Researcher: The target is an HNH endonuclease from Cyanobacteriota, possibly just one domain of it.

Target sequence: MTDETRQEIAKILEKELSLRKVIPARRKGQGFQSFSEFKRTIGSAGTGYAWHHIVGQTTSNLQKFGAPAIHHTGNIVKLEHGKNTIHQEITNFYNSIQPDLTGSDRMTVRQWVGTQSFEEQQDFGIRVIKVIGGTV

Starting binder sequence: MSKDEENYKLALQIADEILEELEEEAERRGKKGDFAYYFTKKGQNELADLADKVVKKRLGDNPDMEEILEKVLQKIYDILLKLLNK

Computed backbone of the complex, before any changes:
């Protein structure tokens, strides 16, 4: 993905959010006290895949929402594993500066979304996965 | 200490090591203080490759390697952003 393509993705996401009328409720599932407990119970993502948190497992999110909300089957999906994969492109997008989306040239997408509610972060995270080409 | 806390502390140590290495490389290239580079696709890929190498060297076959790598990159970008905004 080029820097220009990431800017286009940011504009698409901004437009989708500006038209959004309803924020979905939290996805159903089972929560765990740690990611290690999740992996012991649910298993590995399997060869060629990795587990990806829709609402990120940042320190702030763990403090605000608790581990069971973050390490939750409704908040974790399988994504293709490795270099130049959808997972890497999503990670790079979250670490980029996208003023067309956030309104700021002084924060990353990750910092910007991290100030929002769980449901808003979930909705945004699902949109990012879909736009970049992942399955939710 | 919980496993999540141990992994976070380890990620902080590794992030510091990588930032020191980035500073040394930038100085060798005469590009000291060029933090914006690491927000471009090329710079992000270079940093991810370096972080992957450092994490793999320190952790080997640790089952939490991918989680720790994610936390390392998050911390590095938090610091790089602060330096860029200075």
């Amino acid at each position: 993905m080029t820097d220009e393509t990431r800017q286009e993705i940011a504009k698409i996401l901004e437009k989708e959010l500006s038209l959004r009328k309803v924020i979905p409720a939290r996805r159903k599932g089972q929560g765990f006290q740690s990611f290690s407990e999740f992996k012991r119970t649910i298993g590995s993502a399997g060869t060629g895949y990795a587990w990806h948190h829709i609402v990120g497992q940042t320190t702030s999110n763990l403090q605000k929402f608790g581990a069971p909300a973050i390490h939750h089957t409704g908040n974790i999906v399988k994504l293709e594993h490795g270099k130049n994969t959808i997972h890497q492109e999503i990670t790079n997008f979250y670490n980029s500066i996208q003023p067309d989306l956030t309104g700021s040239d002084r924060m990353t997408v990750r910092q910007w979304v991290g100030t929002q509610s769980f449901e808003e972060q979930q909705d945004f995270g699902i949109r990012v996965i879909k736009v970049i080409g992942g399955t939710v | 200490m919980s496993k999540d806390e141990e992994n976070y502390k380890l990620a902080l140590q590794i992030a510091d090591e990588i930032l020191e290495e980035l500073e040394e490389e930038a100085e060798r290239r005469g590009k000291k203080g060029d933090f914006a580079y690491y927000f471009t696709k090329k710079g992000q890929n270079e940093l991810a490759d370096l972080a992957d190498k450092v994490v793999k060297k320190r952790l080997g076959d640790n089952p939490d390697m991918e989680e720790i790598l994610e936390k390392v990159l998050q911390k590095i970008y938090d610091i790089l952003l602060k330096l860029l905004n200075k």

Modeller: All structures and effects here are computed predictions, and real binding may differ.

Researcher: Would E66R with E70A strengthen the binder's predicted grip on the target?

Modeller: No, the predicted grip is far weaker. In the binder's fourth helix, E66 grazes target A50 and H81, while E70 hydrogen-bonds to target Q57. Alanine cannot make that bond and arginine reverses a charge, so either could matter. The variant has no reliable placement, and the start remains the working design.

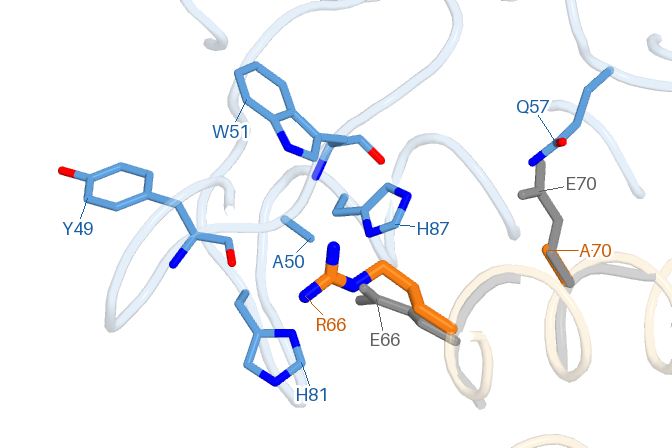
E66R and E70A overlaid on the earlier pose near target A50, Q57 and H81, with old side chains gray, new ones orange and target residues blue. In every panel, a dashed line is a polar contact in that particular model; only those that persist from model to model count as bonds in the text.

Researcher: Tighter or looser predicted binding after Y8F and E70R?

Modeller: Much looser, with no trustworthy pose. Binder Y8, in the first helix, only brushes target T59, and phenylalanine removes its hydroxyl. Arginine puts a long, positive side chain where E70 bonds to target Q57. Their effects cannot be separated.

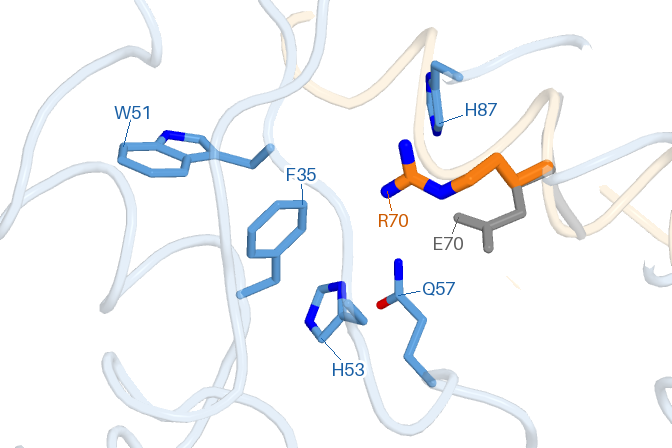
E70R overlaid on the earlier pose near target W51, Q57 and H87.

Researcher: How does Q44L alter predicted recognition of the target?

Modeller: Recognition worsens sharply. Q44, in the binder's third helix, hydrogen-bonds to target R6 and the backbone of N92, and rests against N92. Leucine has similar bulk but no amide, and the binder no longer docks convincingly, which suggests those polar bonds matter.

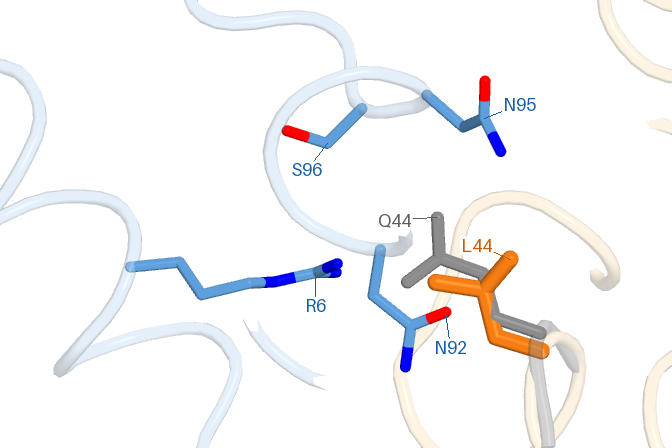
Q44L overlaid on the earlier pose near target R6 and N92.

Researcher: With F39Y and N85Q, is the variant a stronger or weaker predicted binder than the working design?

Modeller: A far weaker one, with an uncertain position. Binder F39, in the second helix, lies against target I97 and bonds to R6 through its own backbone. Binder N85, ending the fourth helix, touches target R106 and bonds to its backbone. An added hydroxyl or a longer amide might spoil either fit.

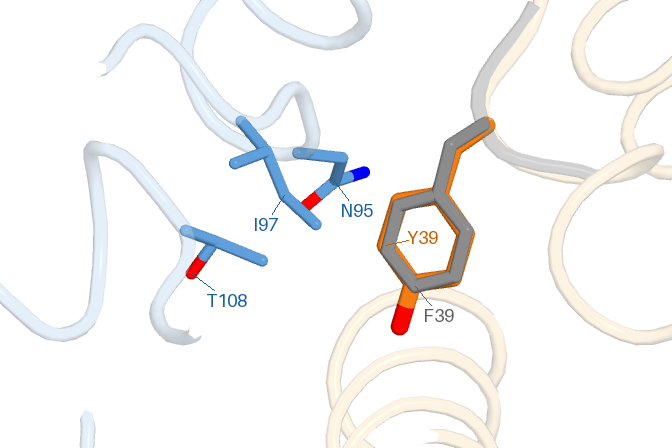
F39Y with target N95, I97 and T108.

Researcher: Say what E70K and L73V do to the modelled interaction.

Modeller: They loosen it greatly, leaving no dependable pose. Lysine reverses the charge of binder E70, the partner of target Q57. Nearby, binder L73 skims target N95, and valine is shorter and less suited to a helix. Either could be responsible.

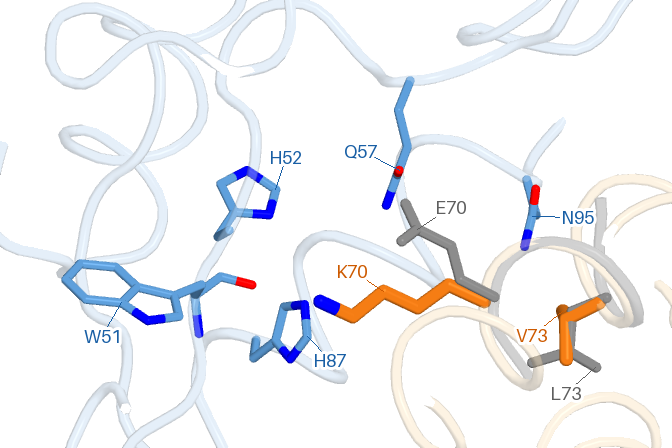
E70K and L73V overlaid on the earlier pose near target Q57, H87 and N95.

Researcher: Is L84A neutral for predicted binding?

Modeller: No, it is highly detrimental, and the docking becomes unreliable. L84, late in the binder's fourth helix, hardly meets target I97, so its contacts don't explain the loss. It may support the binder's own packing.

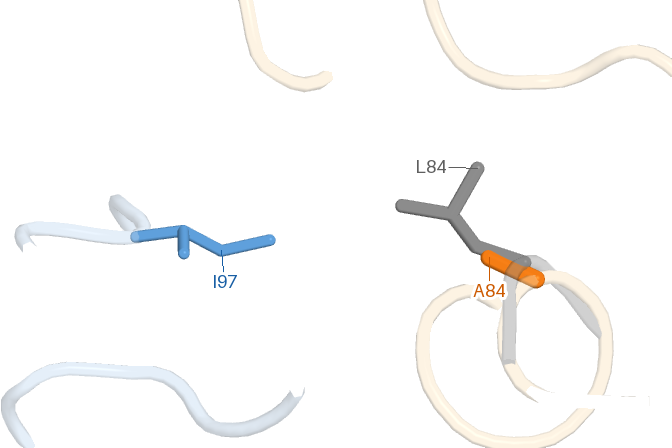
L84A with target I97.

Researcher: Would F39Q strengthen the predicted grip?

Modeller: No, it is predicted to weaken it greatly. Glutamine keeps the backbone bond to target R6, adds bonds to the backbones of N95 and I97, and leans on S96. But the ring's packing on target I97 goes, as do binder K41's contacts with target M1 and binder E70's bond to target Q57. New hydrogen bonds apparently cannot make up for those losses.

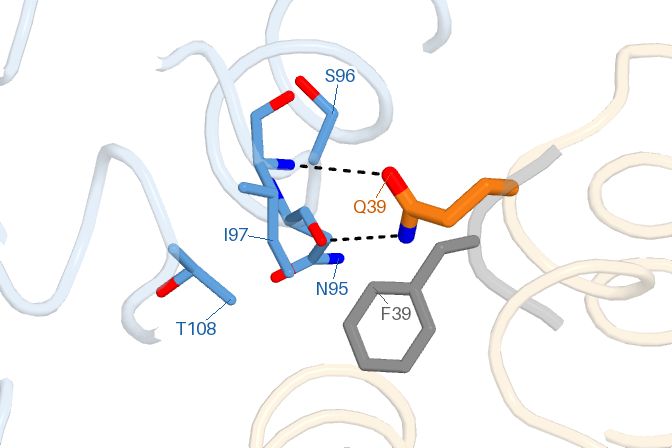
F39Q with target N95, S96 and I97.

Researcher: Tighter or looser in the prediction after K71F and N85K?

Modeller: Far looser, without a credible pose. Binder K71, in the fourth helix, bonds to the backbone of target Q57, which a phenylalanine side chain cannot do. N85K brings a positive charge beside target R106. Both are plausible causes.

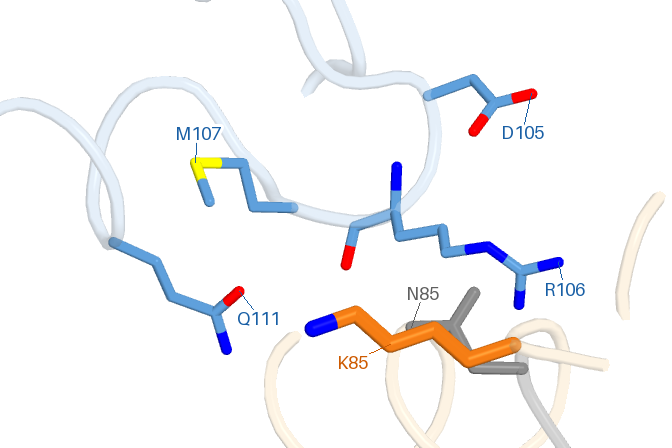
N85K overlaid on the earlier pose near target R106, M107 and Q111.

Researcher: How do E67Y and Y77D alter predicted recognition?

Modeller: It worsens severely, and no clear binding mode emerges. Along the binder's fourth helix, E67 lies against target F35 and Y77 against target N95. One site gains a bulky ring while the other trades its ring for a short acid, and the blame could fall on either.

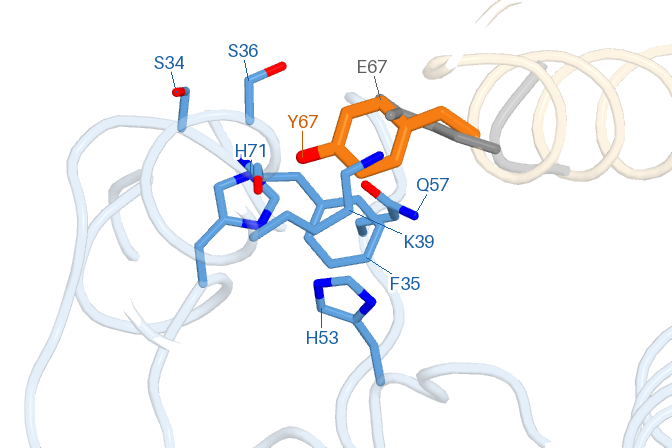
E67Y overlaid on the earlier pose near target F35 and K39.

Researcher: Is the D64M variant predicted to be stronger or weaker than the working design?

Modeller: Much weaker. D64, in the binder loop before the fourth helix, forms a salt bridge with target K39. Methionine is uncharged and the pose becomes doubtful, so that charge pair probably helps locate the binder.

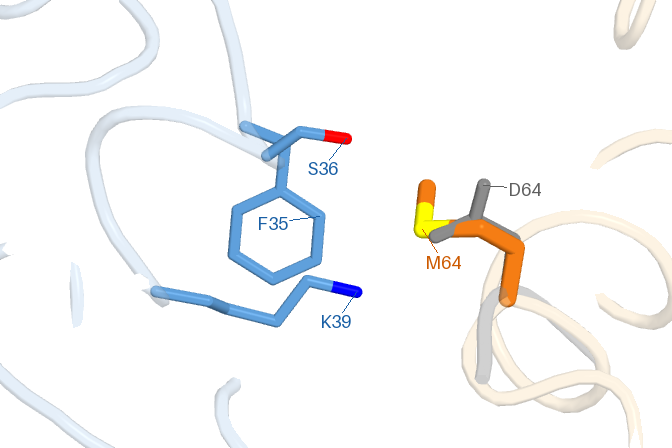
D64M overlaid on the earlier pose near target F35, S36 and K39.

Researcher: Say what E66T and E70L do to the predicted interaction.

Modeller: They loosen it badly, with no settled placement. Threonine shortens the binder's reach toward target A50 and H81, and leucine cannot hydrogen-bond to target Q57. Two acids disappear together, so neither is tested alone.

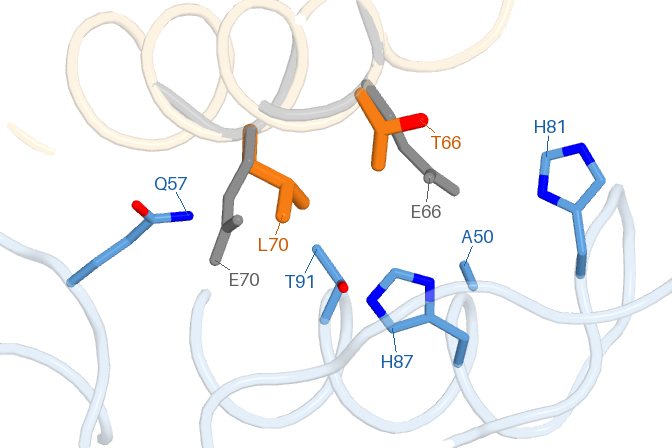
E66T and E70L overlaid on the earlier pose near target A50, Q57 and H81.

Researcher: Are D49G and E66K neutral in the prediction?

Modeller: No, they are very damaging, and the complex is poorly defined. Binder D49, in the third helix, makes a salt bridge with target K83. Glycine removes that charge and may destabilise the helix, while E66K reverses the charge near target A50 and H81.

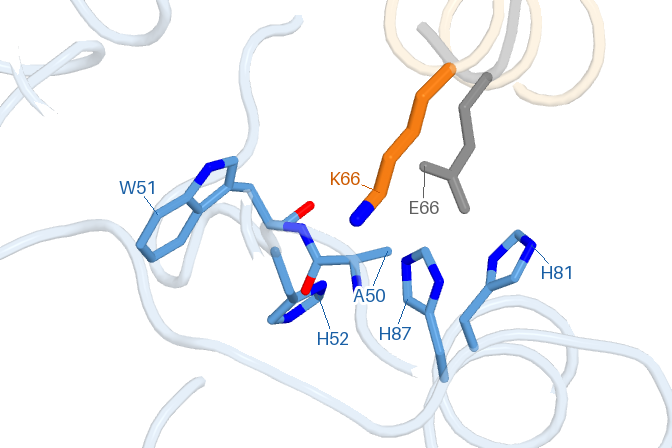
E66K overlaid on the earlier pose near target A50 and H81.

Researcher: Would D49M strengthen the modelled grip?

Modeller: No, the modelled grip is far weaker, again without a reliable pose. Methionine suits a helix but cannot pair with target K83. With both glycine and methionine variants faring poorly, the missing charge is the simplest explanation.

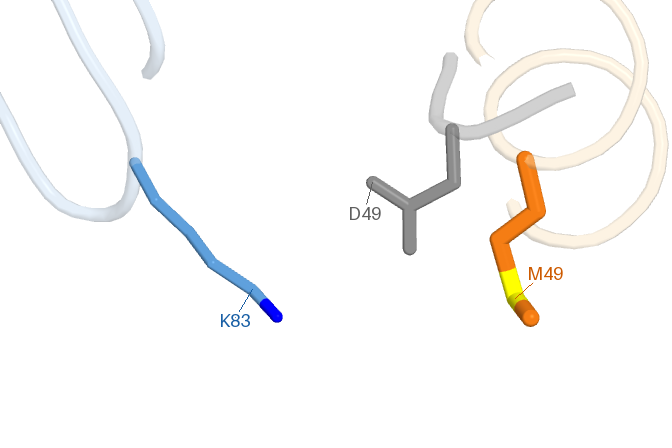
D49M with target K83.

Researcher: Tighter or looser predicted binding after N45Y and L69Y?

Modeller: Much tighter, and this becomes the working design. In the binder's third helix, N45 bonds to target N92, whereas Y45 bonds to target E89. In the fourth, L69 has no consistent partner, whereas Y69 lies against target Q88 and hydrogen-bonds to it. Tyrosine's reach and polar tip seem to suit this surface, though neither substitution can take the credit alone.

Elsewhere, binder D4 gains bonds to target S36 and the backbone of F35, and binder E66 settles against target A50. The bonds from binder E70 to target Q57 and binder D78 to target Q111 disappear, so they seem dispensable here.

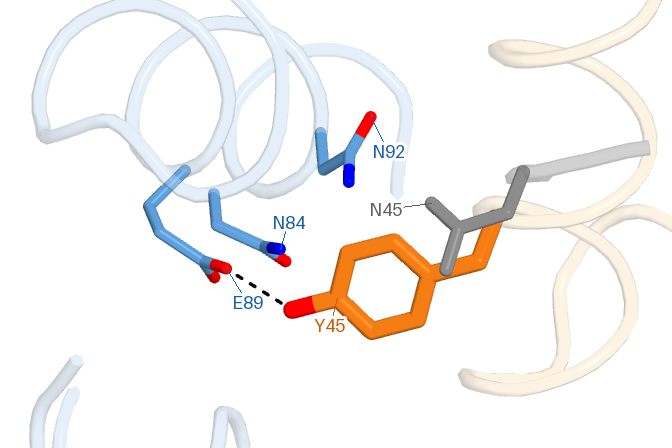
N45Y with target N84, E89 and N92.

Researcher: How do D64S and L73H alter predicted recognition?

Modeller: It falls far below that of the working design, with no convincing pose. Serine cannot keep binder D64's salt bridge to target K39, consistent with the D64M result. Histidine may also fit poorly where binder L73 lightly touches target Q88, T91 and N95.

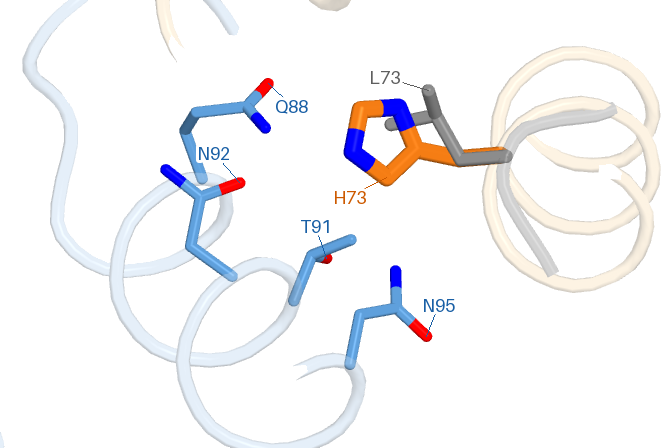
L73H overlaid on the earlier pose near target Q88, T91 and N95.

Researcher: Do D4L and E70Q make a stronger or weaker predicted binder?

Modeller: A much weaker one. D4, in the binder's first helix, bonds to target F35 and S36, while leucine finds no lasting contact. In the working design, E70 rests on target H87 and T91 and bonds to T91, and glutamine keeps only the bond. Binder N85 also loses the bond from its own backbone to target R106. Bonds gained from binder E66 to target H81 and binder D78 to target Q111 apparently don't compensate.

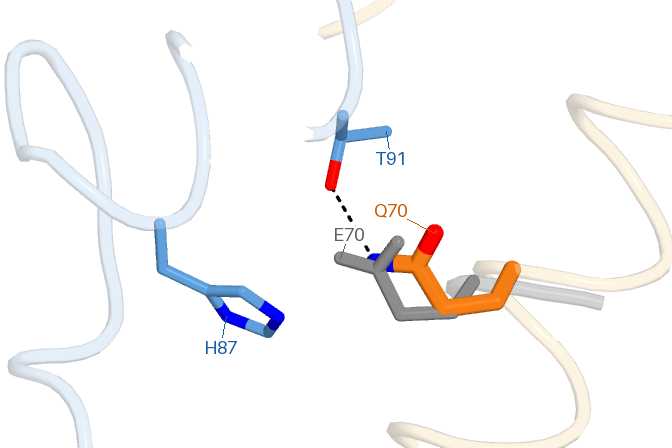
E70Q with target H87 and T91.

Researcher: Say what A48N does to the predicted interaction.

Modeller: It tightens it, giving a new working design. A48, in the binder's third helix, scarcely reaches target Q88. Asparagine nestles against Q88 and hydrogen-bonds to both it and target N92, probably because an amide can donate and accept bonds with other amides. Binder Y45 also gains packing on target E89, and binder Y69 on target H81.

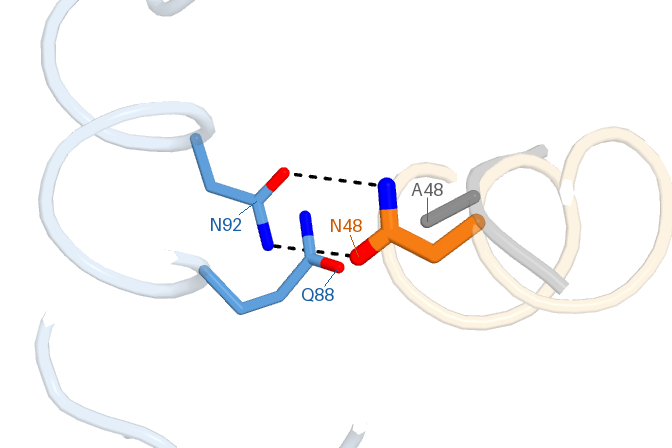
A48N with target Q88 and N92.

Researcher: Are Q44L and E67Q neutral for predicted binding?

Modeller: No, they are strongly detrimental, and the placement is uncertain. Leucine cannot make binder Q44's bonds to target R6 and N92. Binder E67 now has a salt bridge to target K39 as well as touching F35, and glutamine removes its charge. Q44L is harmful alone in the starting design, so it may explain this too.

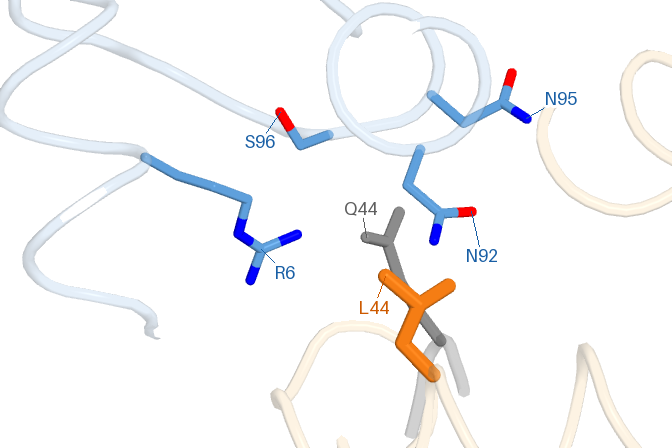
Q44L overlaid on the earlier pose near target R6 and N92.

Researcher: Which design comes out best?

Modeller: The one carrying N45Y, A48N and L69Y. It is predicted to bind far better than the start, with a confidently modelled interface.

Final binder sequence: MSKDEENYKLALQIADEILEELEEEAERRGKKGDFAYYFTKKGQYELNDLADKVVKKRLGDNPDMEEIYEKVLQKIYDILLKLLNK

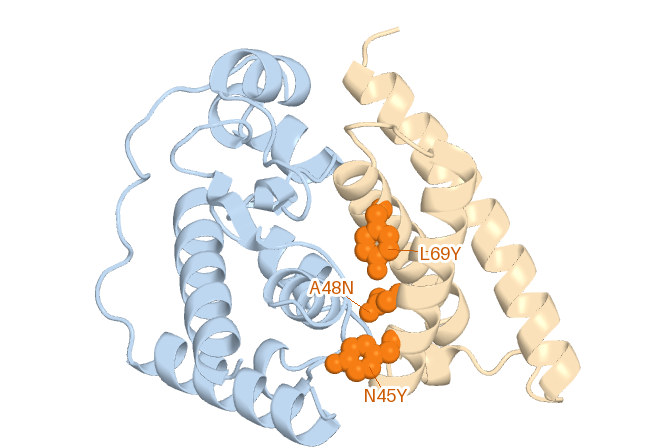
The final complex, with the target pale blue, the binder pale orange and side chains that differ from the start as orange spheres.

Researcher: What does this target want from a binder?

Modeller: The predictions favor polar side chains that both pack and hydrogen-bond around target Q88, E89 and N92: asparagine at binder position 48 and tyrosines, tested only together, at 45 and 69. They also favor glutamine at 44 for target R6 and N92, acids at 49 and 64 for target K83 and K39, and hydrophobic bulk at 39 and 84, near target I97.

Binder D4, E66, E67, E70, Y77 and N85 look worth keeping, though they change only in pairs. Binder K41, Q74 and L81 also contribute contacts but are untested. The predictions argue against removing the acids that face target lysines, replacing Q44's amide with a nonpolar group, trading F39's ring for hydrogen bonds, or trimming L84 because its contact looks slight.